The starting design was a 121-residue nanobody (VHH), modelled against an antibiotic biosynthesis monooxygenase from Frankiaceae, where it lay across a helical surface and a neighbouring strand.

Target sequence: MSVTVIVKFVVDPTMFGEAHRERAAEFAAVSSDGKAQGCLHHRFVAGEDHVLAVDEWESVEAFQNFFANQTEIPGLMQAAGVSAPPEVSVYQSLNSADSF

Starting nanobody sequence: QVQLQESGGGLVQAGGSLRLSCAASGRTFNILDMGWFRQAPGTEREFVAAIFWNTGFPYYADSVKGRFTISIDKAKNTVYLQMNSLKPEDTAVYYCAAQAWGVVGNLPLYWGQGTQVTVSS

Predicted starting complex, target first:
């Protein structure tokens, strides 16, 4: 079963958004690498003082292998204003009739 | 499931240096990152530095950039924090921390017992 992965970056969302636009090709390359390695869905969303990557992955192991070995994400996040390690959360789906 | 043991704290004059060590034991496979937080009395625990286990990519809080260096010895399951140009404001209990895979939910964050660093003026 797929899992939901939430990665929280403590960062100024405006600064992140500017970097996300200015470095769009780098973000796209990272997301393409993730897709090839089992990422089913990926998006960034902004809070007041943070940004979340909200992902769906084929498995925990697929995400772990991708994220732990990614050489581009730390530098890209640091350039976007992230100065602390991300907080990672993994959730299993609750299968129910109300899911869509 | 991961135990962390800090060492290397102590008393030092302002401008001096210390090197902290943190050895990981137990189930040390699937460590994502390790690092250091610190807490002075009456304050909240704050991030100092961390390093990705597999790649060696470091992160630093702005307050320590250029003065502190984090490094790793994978063979010894040990992370080091070299602290140079120490200031009285660096006085705190320093806690080693690790994020590791192993459960569904938030990645558990494992903590050491802490080591005191005191910087006198």
């Amino acid at each position: 079963m797929s899992v939901t992965v939430i990665v929280k970056f403590v960062v100024d969302p405006t600064m992140f958004g500017e970097a996300h636009r200015e470095r769009a090709a780098e973000f796209a390359a990272v997301s393409s690498d993730g897709k090839a390695q089992g990422c089913l869905h990926h998006r960034f969303v902004a809070g007041e003082d943070h940004v979340l990557a909200v992902d769906e992955w084929e498995s925990v192991e697929a995400f772990q292998n991708f994220f732990a070995n990614q050489t581009e994400i730390p530098g890209l996040m640091q350039a976007a204003g992230v100065s602390a390690p991300p907080e990672v959360s993994v959730y299993q789906s609750l299968n129910s009739a109300d899911s869509f | 499931q991961v135990q962390l043991q800090e060492s290397g704290g102590g008393l030092v004059q302002a401008g001096g240096s210390l090197r902290l060590s943190c050895a990981a034991s137990g189930r040390t496979f699937n460590i994502l990152d390790m690092g250091w937080f610190r807490q002075a009395p009456g304050t909240e625990r704050e991030f100092v530095a961390a390093i990705f286990w597999n790649t060696g990519f470091p992160y630093y809080a702005d307050s320590v950039k250029g003065r502190f260096t984090i490094s790793i010895d994978k063979a010894k399951n040990t992370v080091y924090l070299q602290m140079n140009s120490l200031k009285p404001e660096d006085t705190a209990v320093y806690y080693c921390a690790a994020q590791a895979w192993g459960v569904v939910g938030n990645l558990p964050l494992y903590w050491g017992q802490g080591t005191q660093v005191t910087v006198s003026s």

Residues are numbered sequentially along each chain, without an antibody scheme. Leu32 of CDR1 rested on target Phe67 and Ala68, while CDR2 reached from that helix to target Pro74 and the Ala84 to Pro86 loop. In CDR3, Trp101 lay against target Phe63, Gln64 and Val88, and Gly105 and Leu107 formed backbone hydrogen bonds with target Val90 and Val88, respectively. All structures, and every gain, loss or lack of change described here, were estimated by computation rather than measured.

The L32Y/N54S/T55R variant ranked far worse than the starting design. Besides replacing Leu32, it changed binder Asn54, which had touched target Ala68 and hydrogen-bonded to Asn69, and binder Thr55, which had leaned on the same Asn69. No reliable pose was obtained. Tyrosine and arginine may have crowded the helix, or serine may have been too short for the hydrogen bond, but these effects could not be separated.

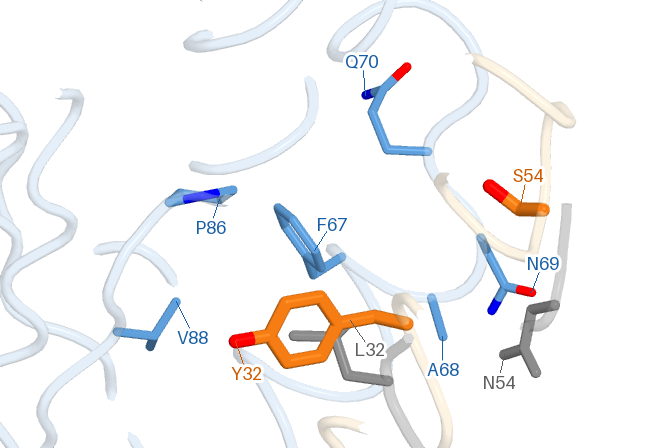
Binder mutations L32Y and N54S near target Phe67, Ala68 and Asn69, with old side chains in gray, new ones in orange and target residues in blue. The close-ups each come from a single predicted structure, whose polar contacts are dashed; the description keeps to bonds found in a majority of the models.

W101N alone sharply decreased predicted affinity. Binder Trp101 had spanned target Phe63 and Gln64 on the helix and Val88 on the strand, and without it the nanobody could not be placed with confidence. A small polar amide probably could not replace the broad, largely nonpolar indole over this patch.

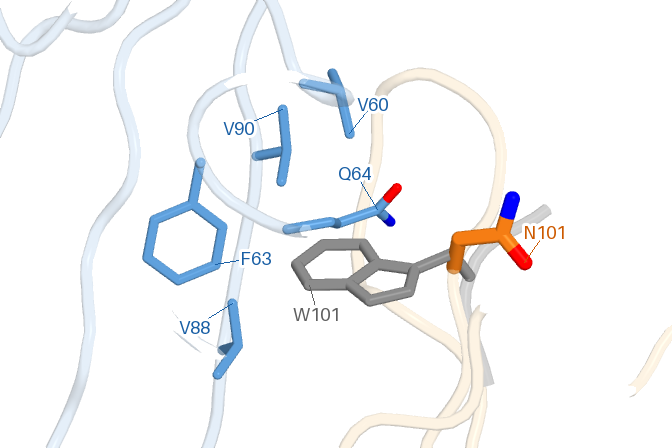
Binder mutation W101N beside target Phe63, Gln64 and Val88.

With N54Y/T55V/N106G, predicted binding was reduced. The mutations removed the binder asparagines that had hydrogen-bonded to target Asn69 and Ser89, and exchanged the hydroxyl of binder Thr55 for a methyl group. Loss of polar pairing was a plausible cause, although the pose was too uncertain to show any new contacts.

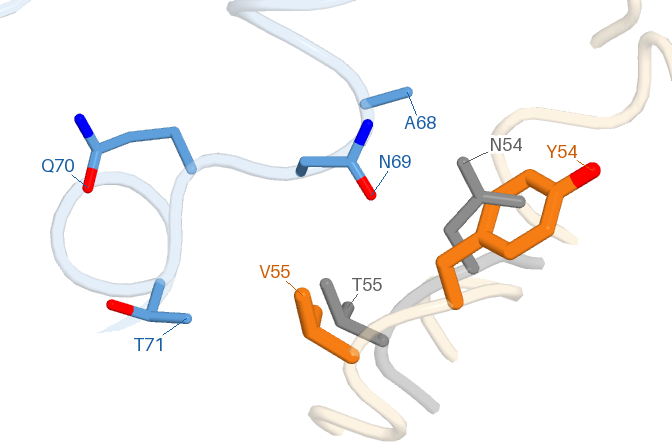
Binder mutations T55V and N54Y near target Ala68, Asn69, Gln70 and Thr71.

F57S/Q99R/V104L was a much poorer predicted binder than the starting design. Binder Phe57 had covered target Pro74 and Gly75, Gln99 had hydrogen-bonded to the backbone of target Pro86, and Val104 had only grazed target Val90 and Gln92. The variant had no dependable pose. Losing the aromatic cover or introducing a long, charged side chain could each have been costly.

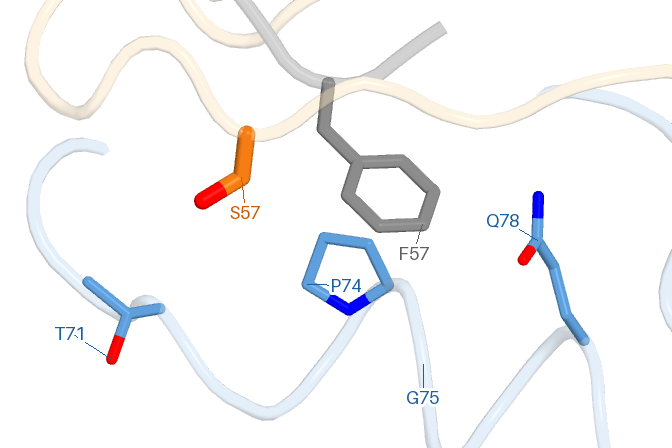
Binder mutation F57S beside target Pro74, Gly75 and Gln78.

F52R/V103R/V104L greatly increased predicted affinity and was carried forward as the best design so far. Binder Phe52 had sat among target Phe67, Pro74 and Pro86, whereas Arg52 hydrogen-bonded to the backbone of Phe67. Arginine's long side chain and terminal donors are well suited to reaching a backbone carbonyl. Binder Arg103 made no lasting target contact and Leu104 merely brushed target Val90. The new bond was the most visible change, but this variant alone could not assign the gain to it.

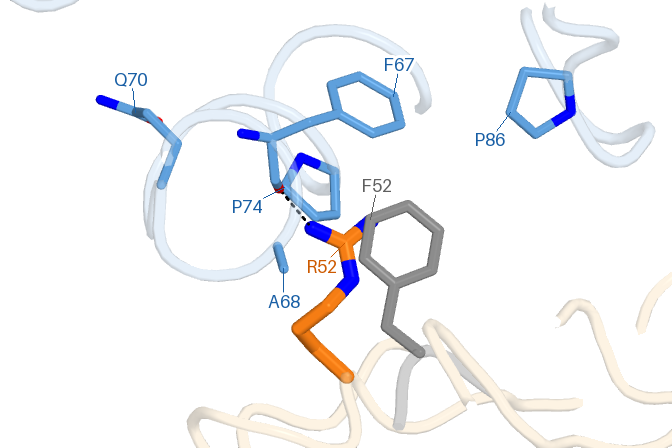
Binder mutation F52R among target Phe67, Ala68, Pro74 and Pro86.

The reversion L104V ranked worse than the best design so far, so leucine was kept. Both binder side chains made only glancing contact with target Val90, and the contacts did not explain the difference. The comparison nevertheless indicated that Leu104 had contributed to the preceding gain.

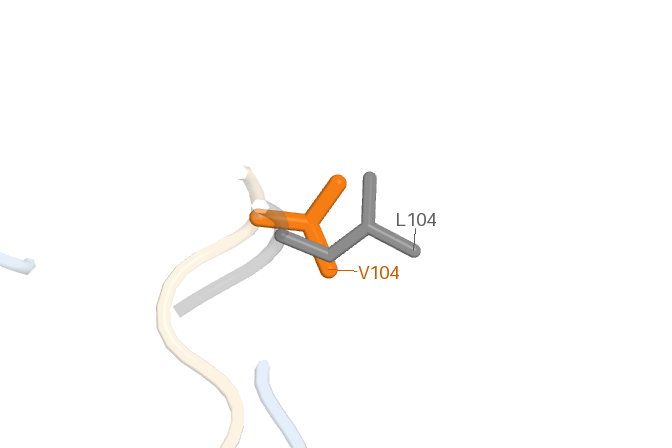
Binder mutation L104V, with no target residue close enough to be drawn.

Predicted binding was greatly reduced by W101Y/G105V/L107Y. In the best design so far, binder Trp101 contacted target Phe63, Gln64, Phe67 and Val88, Leu107 also met target Val88, and Gly105 skimmed the target helix and strand. No trustworthy pose emerged for the variant. A smaller ring, a branched residue in place of glycine and a bulkier replacement for leucine may together have spoiled the fit of CDR3.

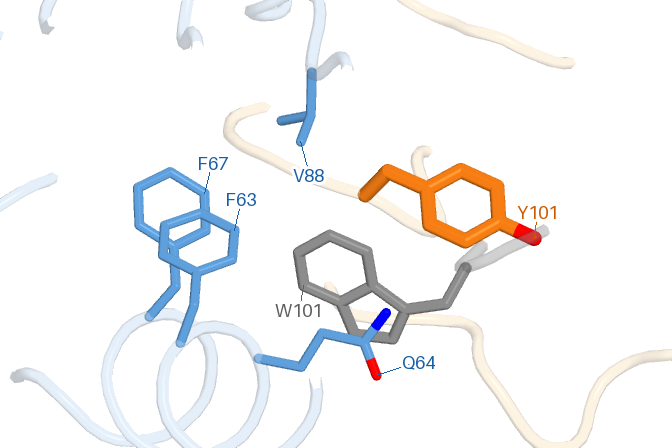
Binder mutation W101Y near target Phe63, Gln64, Phe67 and Val88, with the variant laid onto the earlier design's pose.

R52Y/Y59W/G105S ranked far worse. Binder Tyr52 lay against target Pro74 and Pro85 but lacked arginine's bond to the target Phe67 backbone. Binder Trp59 spread from target Pro74, which Tyr59 had touched, to Gln78 and the stretch from Val82 to Pro86, while binder Ser105 settled on target Val60. Broader contact thus did not ensure a better prediction, perhaps because it failed to offset the lost hydrogen bond or the loss of glycine's backbone freedom.

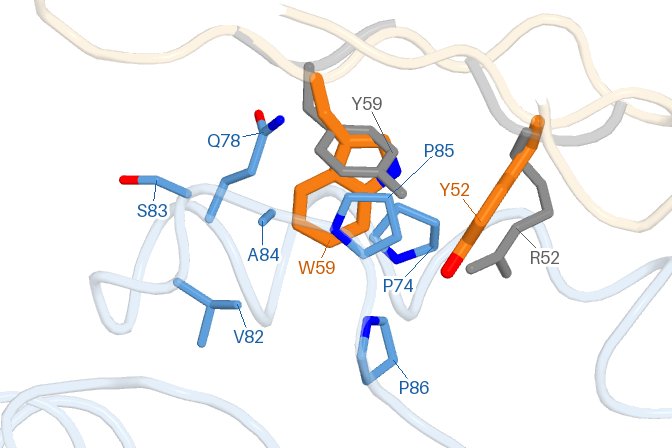
Binder mutations Y59W and R52Y near target Pro74, Gln78 and Pro85, with the old binder laid onto the new pose.

L104Y improved predicted binding and was retained in the new best design so far. Where binder Leu104 had scarcely reached target Val90, Tyr104 lay against Val60, Val90, Tyr91 and Gln92 of the target. Its larger, flat side chain probably bridged the helix and strand more fully. That reading fitted the order at this position, with tyrosine ranking above leucine and leucine above valine.

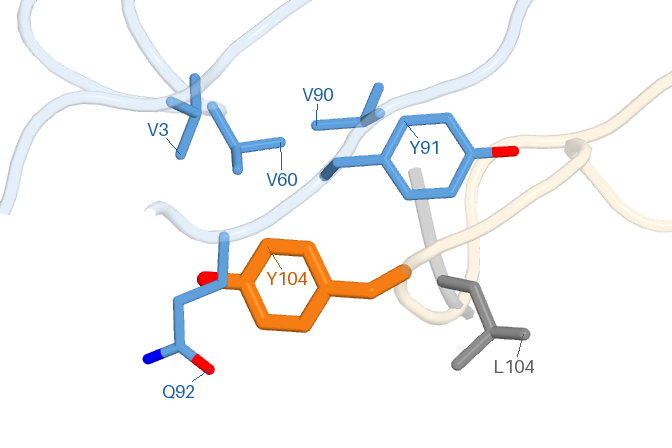
Binder mutation L104Y beside target Val60, Val90, Tyr91 and Gln92.

D33E caused a large decrease in predicted affinity. Binder Asp33 had rested on target Pro85, but Glu33 held no steady contact and the pose shifted. Binder Phe47 and Ala50 lost their contact with target Pro85, binder Phe37 met it instead, and Phe47 moved from target Ala84 to Ser83. Because the charge was unchanged, the extra methylene probably disturbed a close fit around this target loop.

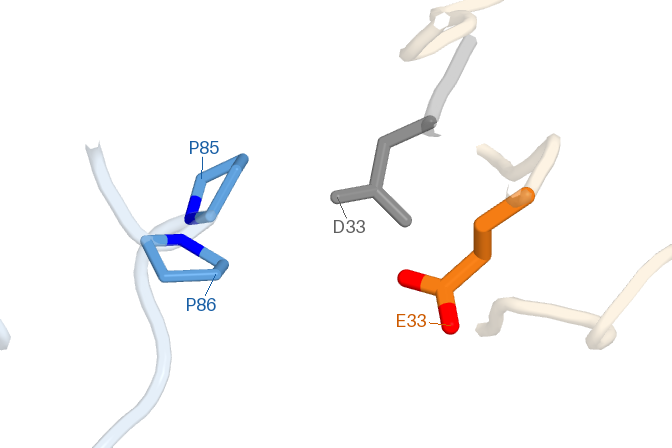
Binder mutation D33E beside target Pro85 and Pro86.

The single mutation R52L gave a much poorer predicted binder. Binder Leu52 touched target Pro74, but its side chain could not hydrogen-bond to the target Phe67 backbone. This isolated the importance of Arg52 and suggested that its polar reach mattered more than nonpolar packing, in keeping with the lower-ranked designs carrying phenylalanine or tyrosine there.

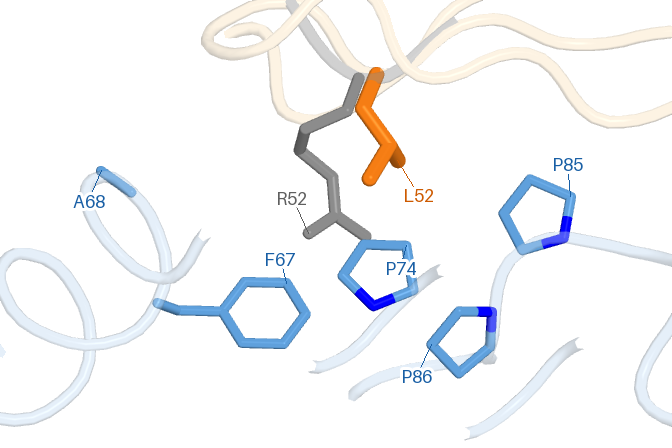
Binder mutation R52L among target Phe67, Ala68, Pro74 and Pro86.

Predicted affinity decreased with F57G. Binder Phe57 had covered target Pro74, Gly75 and Gln78, whereas glycine made no persistent contact. Elsewhere, binder Arg52 gained contact with target Ala68 and Tyr59 with target Pro74, while binder Asp33 left target Pro85. These adjustments apparently did not replace a ring lying flat on the helix, where the target's glycine allowed a close approach.

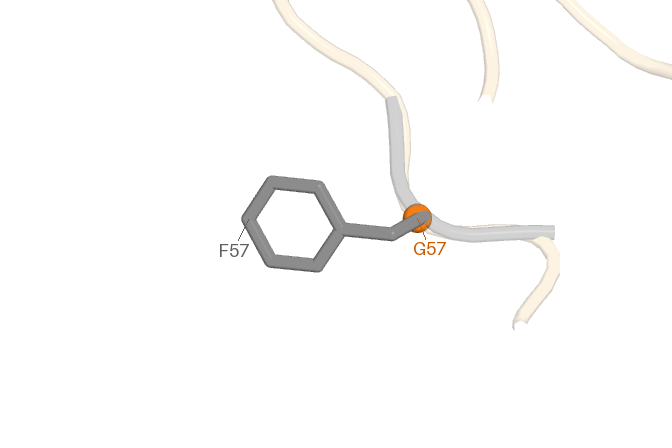
Binder mutation F57G, with the old binder laid onto the new pose and no target residue close enough to be drawn.

N54L ranked far below the best design so far. Binder Leu54 still touched target Ala68 and Asn69, but the hydrogen bond to Asn69 was gone. The pose also shifted, taking binder Asp33 off target Pro85 and moving binder Phe47 from target Ala84 and Pro85 to Ser83. Since leucine and asparagine are broadly similar in size, the amide's hydrogen bond probably helped hold the nanobody in register.

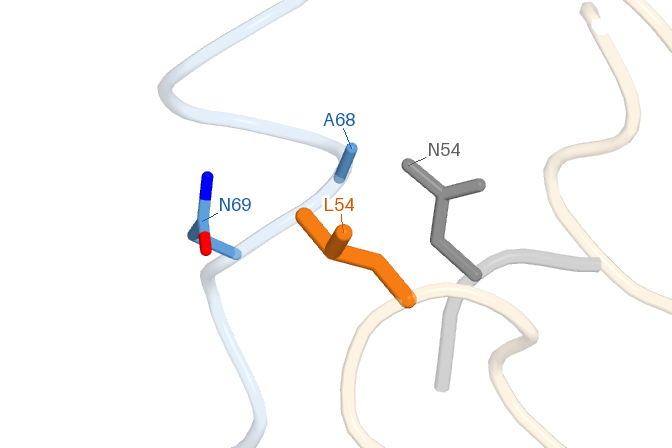
Binder mutation N54L beside target Ala68 and Asn69.

For D33L/A50V/L107R, predicted binding was strongly reduced. Binder Asp33 and Ala50 had both met target Pro85, and Leu107 had engaged target Val88 through packing and a backbone hydrogen bond. The variant could not be positioned reliably. Added bulk around the proline and a charge beside the nonpolar valine were both possible causes.

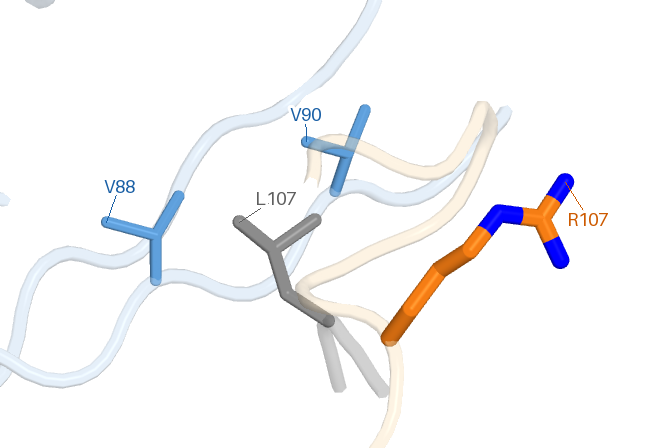
Binder mutation L107R near target Val88 and Val90.

T55F/W101Y/L107K was a far poorer predicted binder. Before mutation, binder Thr55 had contacted target Asn69, Trp101 target Phe63 and Gln64, and Leu107 target Val88. The new arrangement was too uncertain to interpret. Phenylalanine may have been too bulky at the helix end, tyrosine too small to replace the indole, or lysine too polar for the valine surface.

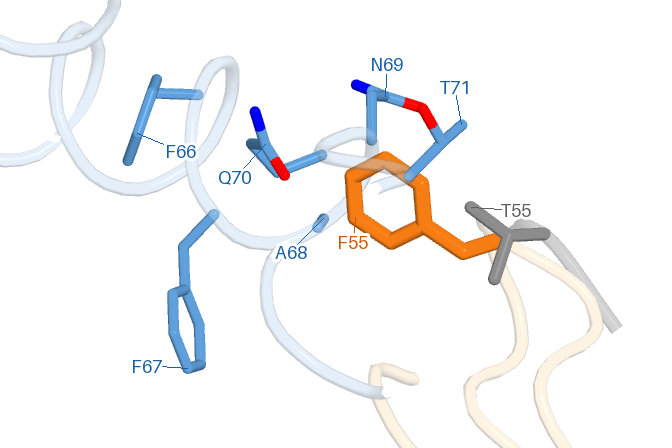
Binder mutation T55F near target Ala68, Asn69 and Gln70, with the variant laid onto the earlier design's pose.

R52L/Q99R/L107A lowered predicted affinity by a large margin. Binder Leu52 lost the bond to target Phe67 and only grazed Gln70. Binder Arg99 kept glutamine's bond to the target Pro86 backbone but not the one to Val88, and binder Ala107 touched target Val88 without pairing with its backbone. Binder Tyr104 also left target Val90, although new contacts appeared, including a bond from the binder Gly105 backbone to target Gln64. R52L had been very costly alone, so the cost of the other mutations remained unknown.

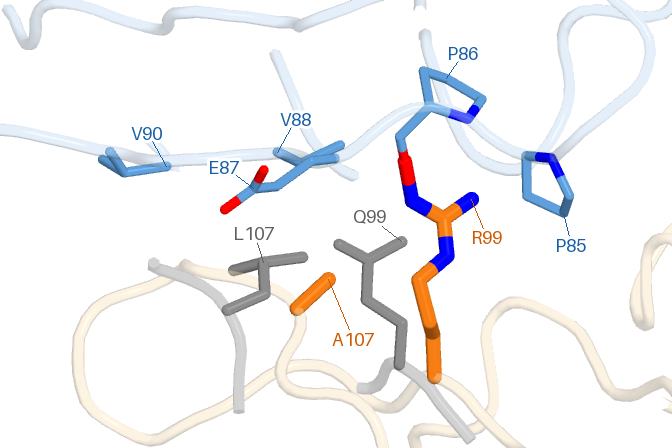
Binder mutations Q99R and L107A along target Pro86, Glu87 and Val88.

The F57M/Y59F/L107F variant ranked much worse than the best design so far. It adopted a different pose, with binder Met57 on target Thr71 instead of Pro74, Gly75 and Gln78, and binder Phe59 on target Pro74 instead of Ala84 and Pro85. Binder Phe107 reached target Phe63, Gln64 and Phe67 as well as Val88, but lost the backbone bond to Val88. The larger ring may have favored helix contact at the expense of strand pairing, though its effect was not isolated.

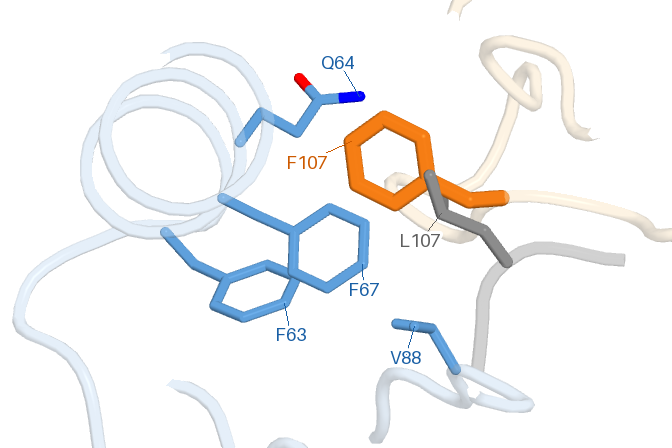
Binder mutation L107F among target Phe63, Gln64, Phe67 and Val88, with the old binder laid onto the new pose.

The best design overall carried F52R/V103R/V104Y relative to the start. It ranked far better than the starting nanobody, and its interface was predicted with confidence.

Final nanobody sequence: QVQLQESGGGLVQAGGSLRLSCAASGRTFNILDMGWFRQAPGTEREFVAAIRWNTGFPYYADSVKGRFTISIDKAKNTVYLQMNSLKPEDTAVYYCAAQAWGRYGNLPLYWGQGTQVTVSS

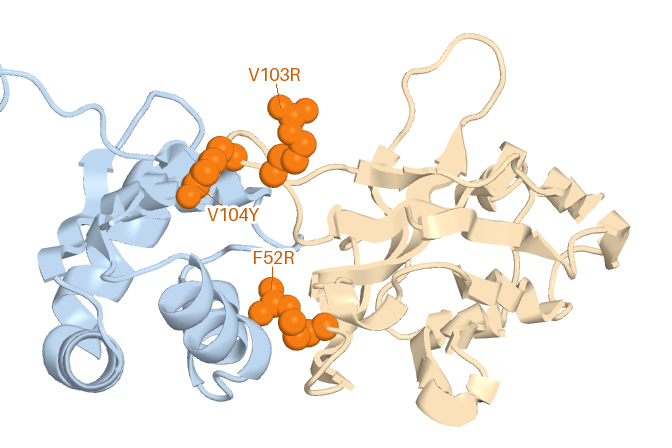
The whole final complex, with the target in pale blue, the binder in pale orange and the side chains changed by F52R/V103R/V104Y as orange spheres.

Taken together, the predictions favored a binder that combined polar contacts near the end of the target helix at Phe67 to Asn69 with aromatic packing on the surrounding surface. Single mutations supported a long hydrogen-bond donor, arginine, at binder position 52 and the amide of asparagine at position 54. They also supported large rings at three binder positions: Phe57 over target Pro74 and Gly75, Trp101 against target Phe63 and Gln64, and Tyr104 between target Val60 and the Val90 to Gln92 strand. Beside target Pro85, the short binder Asp33 was preferred to glutamate, with binder Phe47 and Ala50 completing that contact.

Along the target strand, the favored pose kept hydrogen bonds from binder Gln99, Gly105, Asn106 and Leu107. These positions were changed only in combinations, so their individual requirements were less certain, and no role was established for binder Arg103. The predictions argued against nonpolar replacements at binder positions 52 and 54, stripping the rings from positions 57 and 101, lengthening residue 33, and accepting broader packing when it came with the loss of hydrogen bonds to the target backbone.